Target, an actinomycete thioredoxin: MSNARDVTAETFDTEVLQSSKPVVVDFWADWCRPCLAFAPILDQLASDHSDKINLVKVDTEAEPQLAAKYGIMALPTLKVFVNGEVVNSLSGLRSKAALETELAGILS

Starting nanobody, numbered sequentially along the chain: EVQLVESGGGQVETGGSLRLSCQASGSTFSIGGAAWFRQRPGKEREFVATIGARGGKTTYGSSVKGRFTISRDNAKSTVYLQMNSLKPEDTAVYYCYALLGERFSWGQGTQVTVSS

In silico complex, binder last:
């Protein structure tokens, strides 16, 4: 189970696009086994870097229009937002260390 | 390979009805969460309706709410869009966007033309 805040089409602008911190958005679904395995990894990443990033999640089964808007084709997919713009897109399950390497620009 | 195929488009008079179908073929994958989008000539693709994998949660775009109904038949791996009280402004290519396993797919689209 993820500790990340659930974001919907109604809250996305406020929680993601208008955030002053980089926001890592986890596009996921509850039947997606790699997504479920990814949740604790993302929670640990967000906890370790809480001064640098916010972590939120979007349930693509509930919000397929958001998934379509951001071109989501595989799950899980992370979209990283800085100042309302996508600056990184990562598809697939990976380790915390791999994430730290791939996101070094916003974590350092 | 599993594909999403839309059907049921065509030409209809203002006030008429059409039912679009979006079917997954060639696989044991069922359709997960699904949506219909449409694209009018020269315009961006716009949201029409969504349905959850179990069929309980639906959402509609404001321009179609009350006139269009999204539904699904999971035994047939099919999602439907019932379009009633059609208007010329509903003329567009309608696209299915749906989750097949761990991947979303777009269908190739079906043309709906509403004559006045």
């Amino acid at each position: 189970m993820s500790n990340a805040r659930d974001v919907t089409a109604e809250t996305f602008d406020t929680e993601v696009l208008q955030s002053s911190k980089p926001v890592v958005v986890d596009f996921w679904a509850d039947w997606c086994r790699p997504c479920l395995a990814f949740a604790p990894i993302l929670d640990q990443l967000a906890s370790d870097h809480s001064d640098k990033i916010n972590l939120v999640k979007v349930d693509t089964e509930a919000e397929p229009q958001l998934a379509a808007k951001y071109g989501i084709m595989a799950l899980p997919t992370l979209k990283v937002f800085v100042n309302g713009e996508v600056v990184n897109s990562l598809s697939g399950l990976r380790s915390k260390a791999a994430l730290e390497t791939e996101l070094a620009g916003i974590l350092s | 390979e599993v594909q999403l195929v839309e059907s049921g488009g065509g030409q209809v008079e203002t006030g008429g009805s059409l039912r679009l179908s979006c079917q997954a073929s060639g696989s044991t994958f069922s359709i997960g969460g699904a949506a219909w989008f449409r694209q009018r000539p020269g315009k961006e693709r716009e949201f029409v309706a969504t349905i959850g994998a179990r069929g309980g949660k639906t959402t509609y775009g404001s321009s179609v709410k009350g006139r269009f109904t999204i539904s699904r038949d999971n035994a047939k791996s099919t999602v439907y869009l019932q379009m009633n009280s059609l208007k010329p402004e509903d003329t567009a290519v309608y696209y299915c966007y749906a989750l097949l396993g761990e991947r979303f797919s777009w269908g190739q689209g079906t043309q709906v033309t509403v004559s006045s």

The site combined the target's loop around Trp31 and Cys32, acidic Asp30, Asp59 and Glu61, a helix carrying Pro64 to Ala68, and a loop from Ile72 to Leu75. The binder met that last loop through CDR3 backbone hydrogen bonds, while its framework aromatics lay against the helix. All structures and binding effects here were model predictions, not experimental findings.

The first step put arginine in place of Gly52 in CDR2 and phenylalanine in place of Glu102 in CDR3. The predicted effect was strongly positive. Gly52 had only grazed the target's Glu61, whereas arginine formed salt bridges with Asp30, Asp59 and Glu61. Phe102 kept the backbone hydrogen bond to the target's Leu75 and added packing against Trp31, Cys32 and Pro34. The binder's Gly33 also gained a backbone hydrogen bond to Glu61. Both edits plausibly suited their surroundings, one acidic and one nonpolar, though their contributions were not separated. The pair became the best design so far.

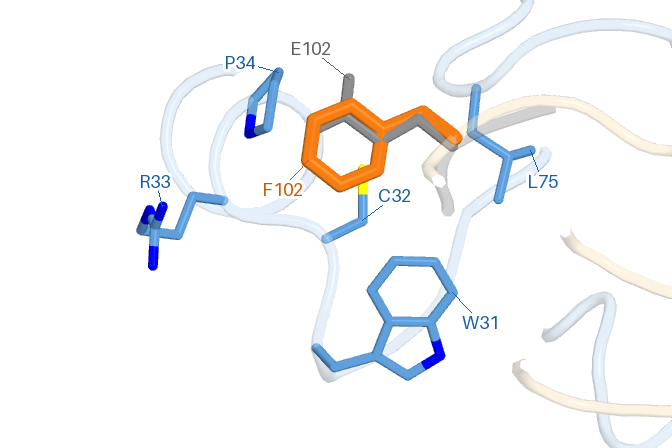
Phenylalanine (orange) in place of Glu102 (gray), with target residues including Trp31, Cys32, Pro34 and Leu75 in blue. These views use one predicted model apiece and draw its polar contacts as dashes; the text follows the consensus of the predictions, so the two can differ.

Phenylalanine in place of Gly32, in CDR1, underperformed in silico. The ring reached the target's Trp31, but Glu61 lost its hydrogen bonds with the binder's Gly33 and Thr50 and its salt bridge with Arg52. The new packing apparently did not repay that disruption.

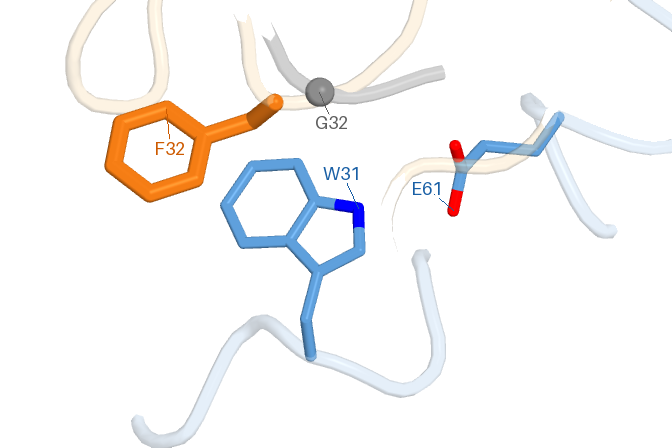
Phenylalanine in place of Gly32, near the target's Trp31 and Glu61.

Leucine in place of Gly32, with lysine in place of Arg103 in CDR3, was computed to be very unfavorable. Leucine found no lasting contact, and the same links to the target's Glu61 disappeared. Arg103 had rested on the target's Ala74, while lysine merely brushed Met73. Either edit could have contributed.

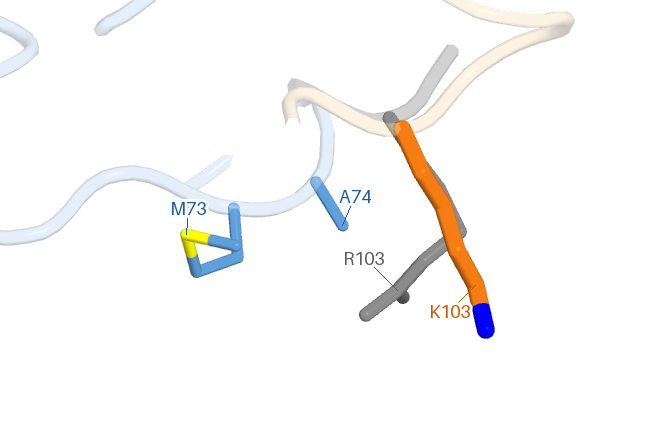
Lysine in place of Arg103, beside the target's Met73 and Ala74.

Next came tyrosine in place of Gly33, which was predicted to weaken binding greatly. Glycine had bonded to the target's Glu61 through its backbone, and with tyrosine the complex could not be modelled reliably. There may have been no room for a ring.

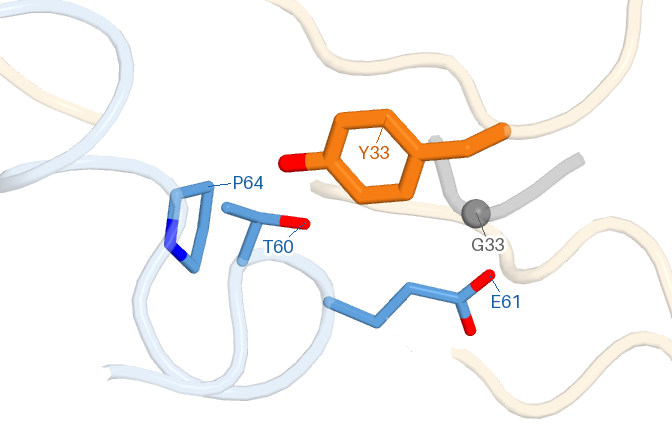
Tyrosine in place of Gly33, with the target's Thr60, Glu61 and Pro64.

With methionine in place of Ala35 in CDR1 and leucine in place of Phe102, the design underperformed badly in silico. Methionine touched the target's Pro64 as alanine had, and leucine kept Cys32, Pro34 and the Leu75 bond but missed Trp31. The binder's Tyr97 lost its hold on Ala67, and Thr50 its bond to Glu61. This step alone could not tell the edits apart.

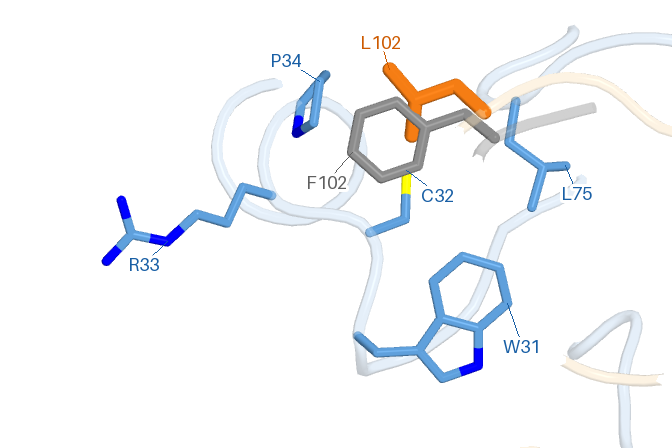
Leucine in place of Phe102, near the target's Trp31, Cys32, Pro34 and Leu75.

Arginine in place of Phe102 had a strongly negative predicted effect. It still touched the target's Pro34 but gave up Trp31, Cys32 and the backbone bond to Leu75. A charged side chain probably made a poor cover for this nonpolar patch.

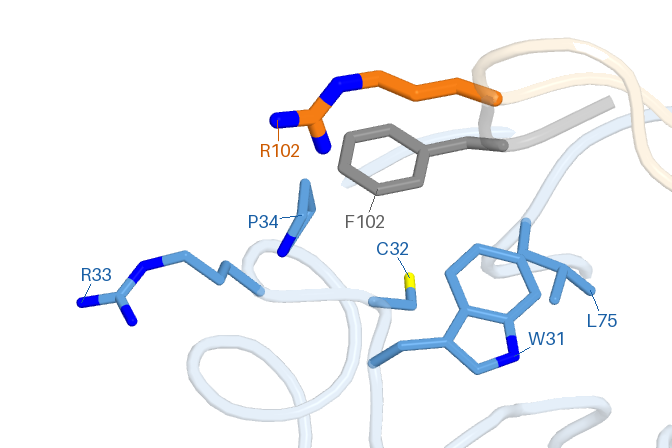
Arginine in place of Phe102, with the target's Trp31 to Pro34 and Leu75.

Tryptophan in place of Thr50 in CDR2, together with proline in place of Phe102, was computed to be highly unfavorable. No dependable binding arrangement emerged. Tryptophan could have crowded the spot where threonine met the target's Glu61 and Pro64, and proline lacks the backbone NH that can pair with a neighboring chain. Neither explanation was isolated.

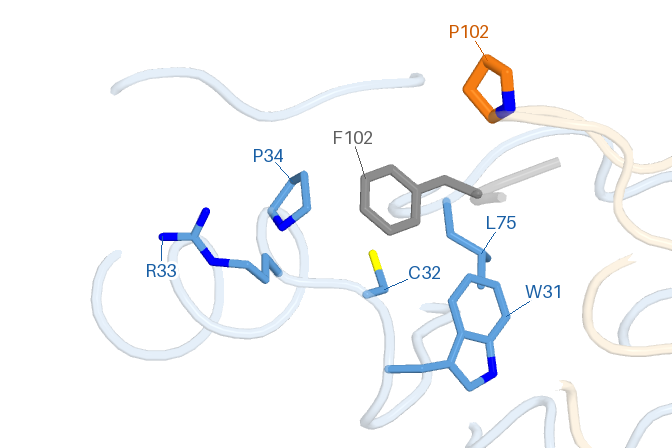
Proline in place of Phe102, with the target's Trp31, Cys32, Pro34 and Leu75.

Leucine in place of Phe102, this time alone, outperformed the best design so far in silico and was carried forward. It retained the packing on the target's Trp31, Cys32 and Pro34 and the bond to Leu75, while the binder's Phe104 lost contact with Ala67. These contacts did not explain the gain, though the smaller side chain may have fitted more comfortably. The result also pointed to Met35 as the liability in the earlier pairing.

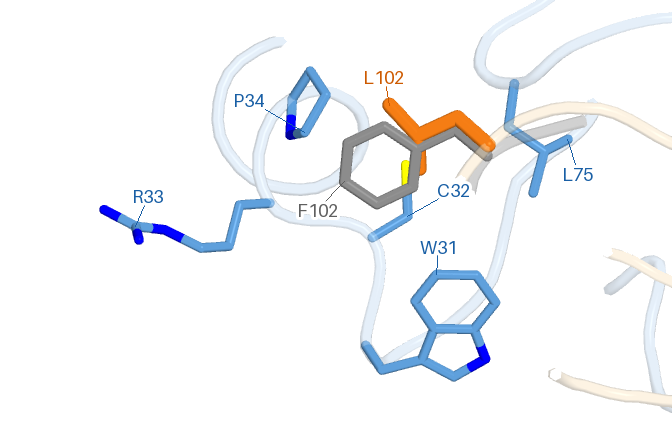
Leucine in place of Phe102, alongside the target's Trp31 to Pro34 and Leu75.

Methionine in place of both Tyr97 and Phe104, in CDR3, left predicted binding about the same. Tyrosine had hydrogen-bonded to the backbone of the target's Ala67, Ala68 and Ile72, whereas Met97 simply leaned on Pro64. Met104 kept the packing and backbone bond with Met73 but lost Thr60, Ile72 and Leu75. Why these losses cost so little was unclear, and the aromatics stayed.

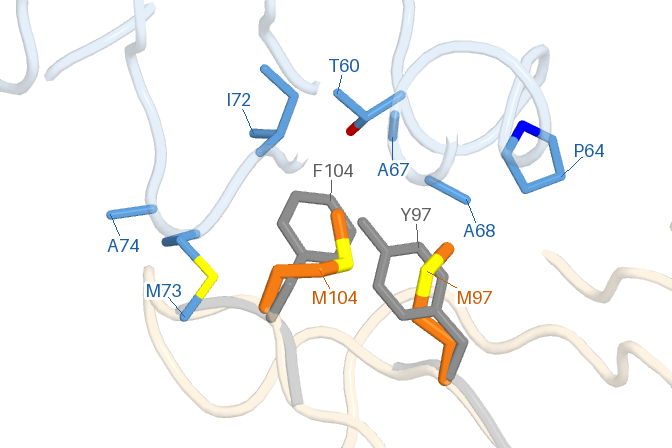
Methionines in place of Tyr97 and Phe104, with target residues including Pro64, Ala67, Ile72 and Met73.

For proline in place of Ala53, in CDR2, the predicted effect was sharply negative. Alanine had touched the target's Trp31 and made a backbone hydrogen bond to Glu61, while proline only rested against Glu61. The binder's Arg54 gained a salt bridge with Asp30, but framework residues Phe37 and Phe47 left Pro64. Removing the backbone NH may have shifted the whole binder.

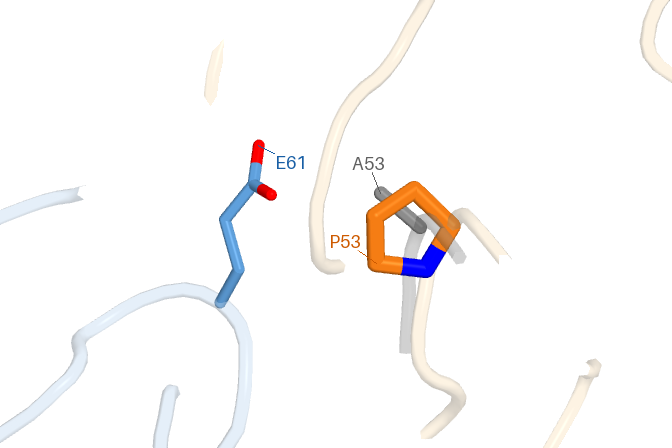
Proline in place of Ala53 near the target's Glu61, with the old binder laid onto the new pose.

Tyrosine in place of Ala53 and tryptophan in place of Arg54 were computed to be unfavorable together. Tyr53 preserved the backbone bond to the target's Glu61 but lost Trp31, which the new tryptophan touched just as arginine had. The extra bulk seemingly bought nothing.

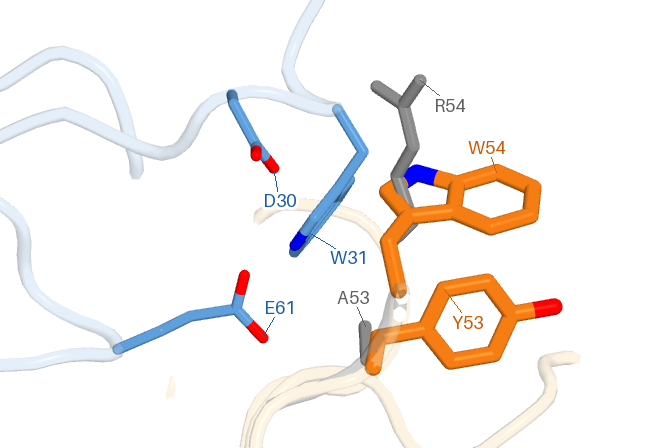
Tyrosine in place of Ala53 and tryptophan in place of Arg54, by the target's Asp30, Trp31 and Glu61.

Another step combined leucine in place of Gly32 with threonine in place of Ala53, and was neutral in silico. Leucine now lay against the target's Trp31, and threonine kept alanine's contacts while adding hydrogen bonds to Trp31 and Glu61. The binder's Thr50 and Arg52 lost their polar links to Glu61, so gains and losses may have cancelled. Leu32 was evidently tolerable in this setting, but neither edit was kept.

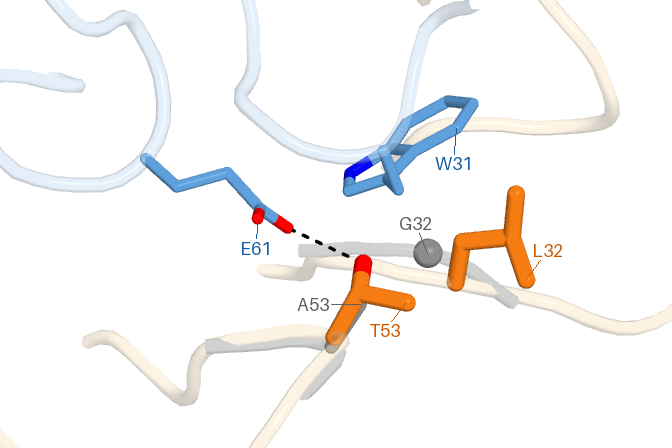
Leucine in place of Gly32 and threonine in place of Ala53, with the target's Trp31 and Glu61.

Threonine in place of Leu99, in CDR3, plus proline in place of Leu102 was predicted to weaken binding. Thr99 kept the target's Trp31 but no longer reached Leu75. Proline lost both the packing from Trp31 to Pro34 and the Leu75 backbone bond. Together they probably left this nonpolar surface poorly covered.

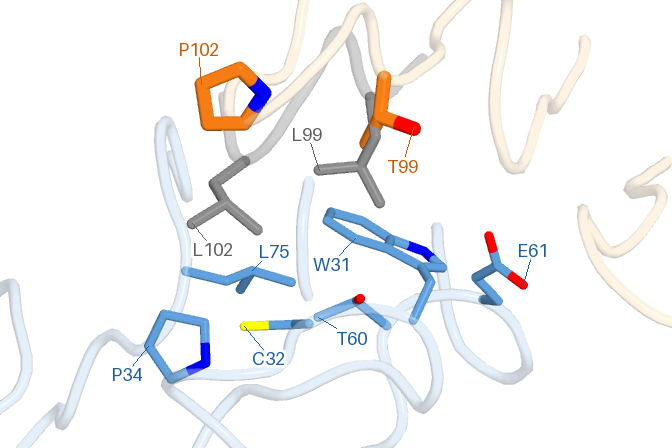
Threonine in place of Leu99 and proline in place of Leu102, near the target's Trp31, Cys32, Pro34 and Leu75.

Valine in place of Thr50, with histidine in place of Arg52, underperformed in silico. Valine still met the target's Pro64 but had no hydroxyl for the Glu61 backbone. Histidine bonded to that backbone, yet the salt bridges to Asp30, Asp59 and Glu61 were gone. The lost charge seemed the likelier cause, since the Thr50 bond had also vanished in neutral steps.

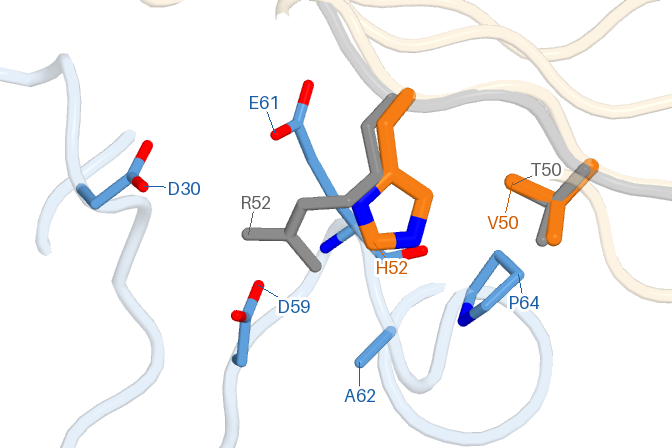
Valine in place of Thr50 and histidine in place of Arg52, with the target's Asp30, Asp59, Glu61 and Pro64.

The predicted effect of serine in place of Arg52 and glutamate in place of Leu102 was heavily negative. Serine hardly reached the target's Glu61 and made no salt bridges. Glutamate kept Cys32, Pro34 and the Leu75 bond but lost Trp31. The pair largely undid the chemistry introduced in the first step.

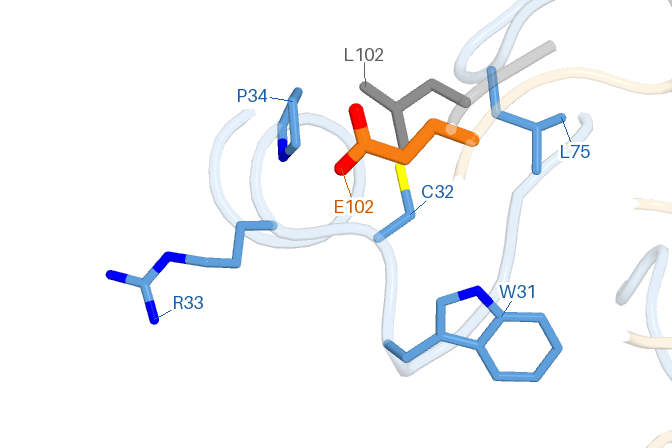
Glutamate in place of Leu102, near the target's Trp31, Cys32, Pro34 and Leu75.

Proline in place of Gly33, with glutamine in place of Gly101 in CDR3, was computed to be very unfavorable. Proline traded the backbone hydrogen bond to the target's Glu61 for simple packing, and the binder's Phe37 and Phe47 came off Pro64. Gly101 had skimmed Trp31, and glutamine held no contact. The losses resembled those with Pro53, suggesting proline was responsible, though it was not tested alone.

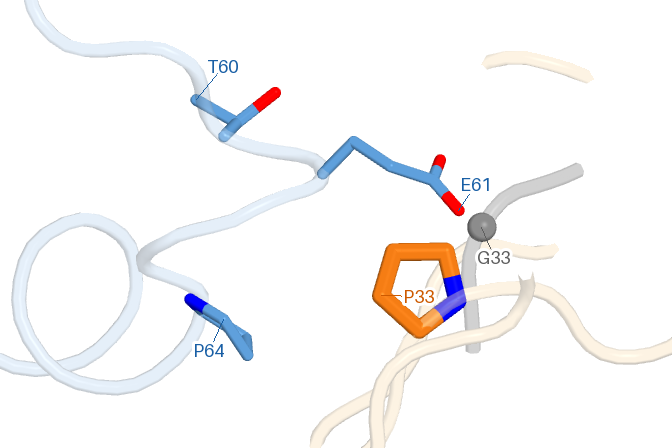
Proline in place of Gly33, with the target's Thr60, Glu61 and Pro64.

The best design overall carried arginine in place of Gly52 and leucine in place of Glu102, and it far outperformed the start in silico, with a confidently modelled interface.

Its sequence: EVQLVESGGGQVETGGSLRLSCQASGSTFSIGGAAWFRQRPGKEREFVATIRARGGKTTYGSSVKGRFTISRDNAKSTVYLQMNSLKPEDTAVYYCYALLGLRFSWGQGTQVTVSS

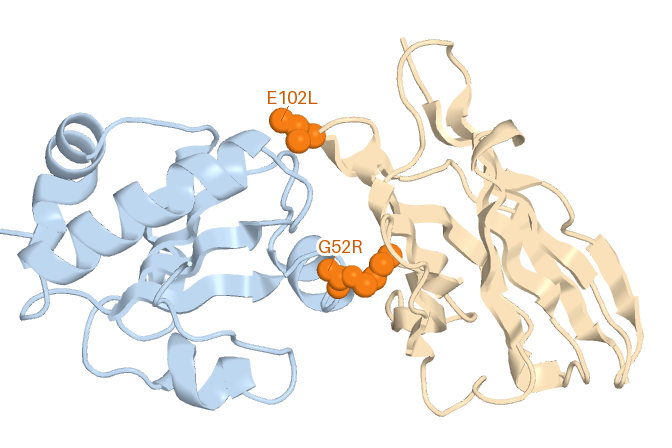
The whole final complex, target pale blue and binder pale orange, with the side chains that differ from the start as orange spheres.

For this target, the predictions favored arginine at binder position 52, facing Asp30, Asp59 and Glu61, and a nonpolar side chain at 102, with leucine the best tried, covering Trp31, Cys32 and Pro34 while its backbone paired with Leu75. They favored keeping Gly33 and a small residue at 53, both offering backbone bonds to Glu61, along with Ala35 and Thr50 against Pro64 and Leu99 against Trp31 and Leu75. Tyr97 and Phe104 covered the target's Ala67 to Met73 region, though methionines were tolerated there as a pair. They disfavored charge at 102, bulk at 33 or 35, phenylalanine at 32, and proline at 53. Designs with proline at 33 or 102 also fared poorly, although those edits were only tried in combination.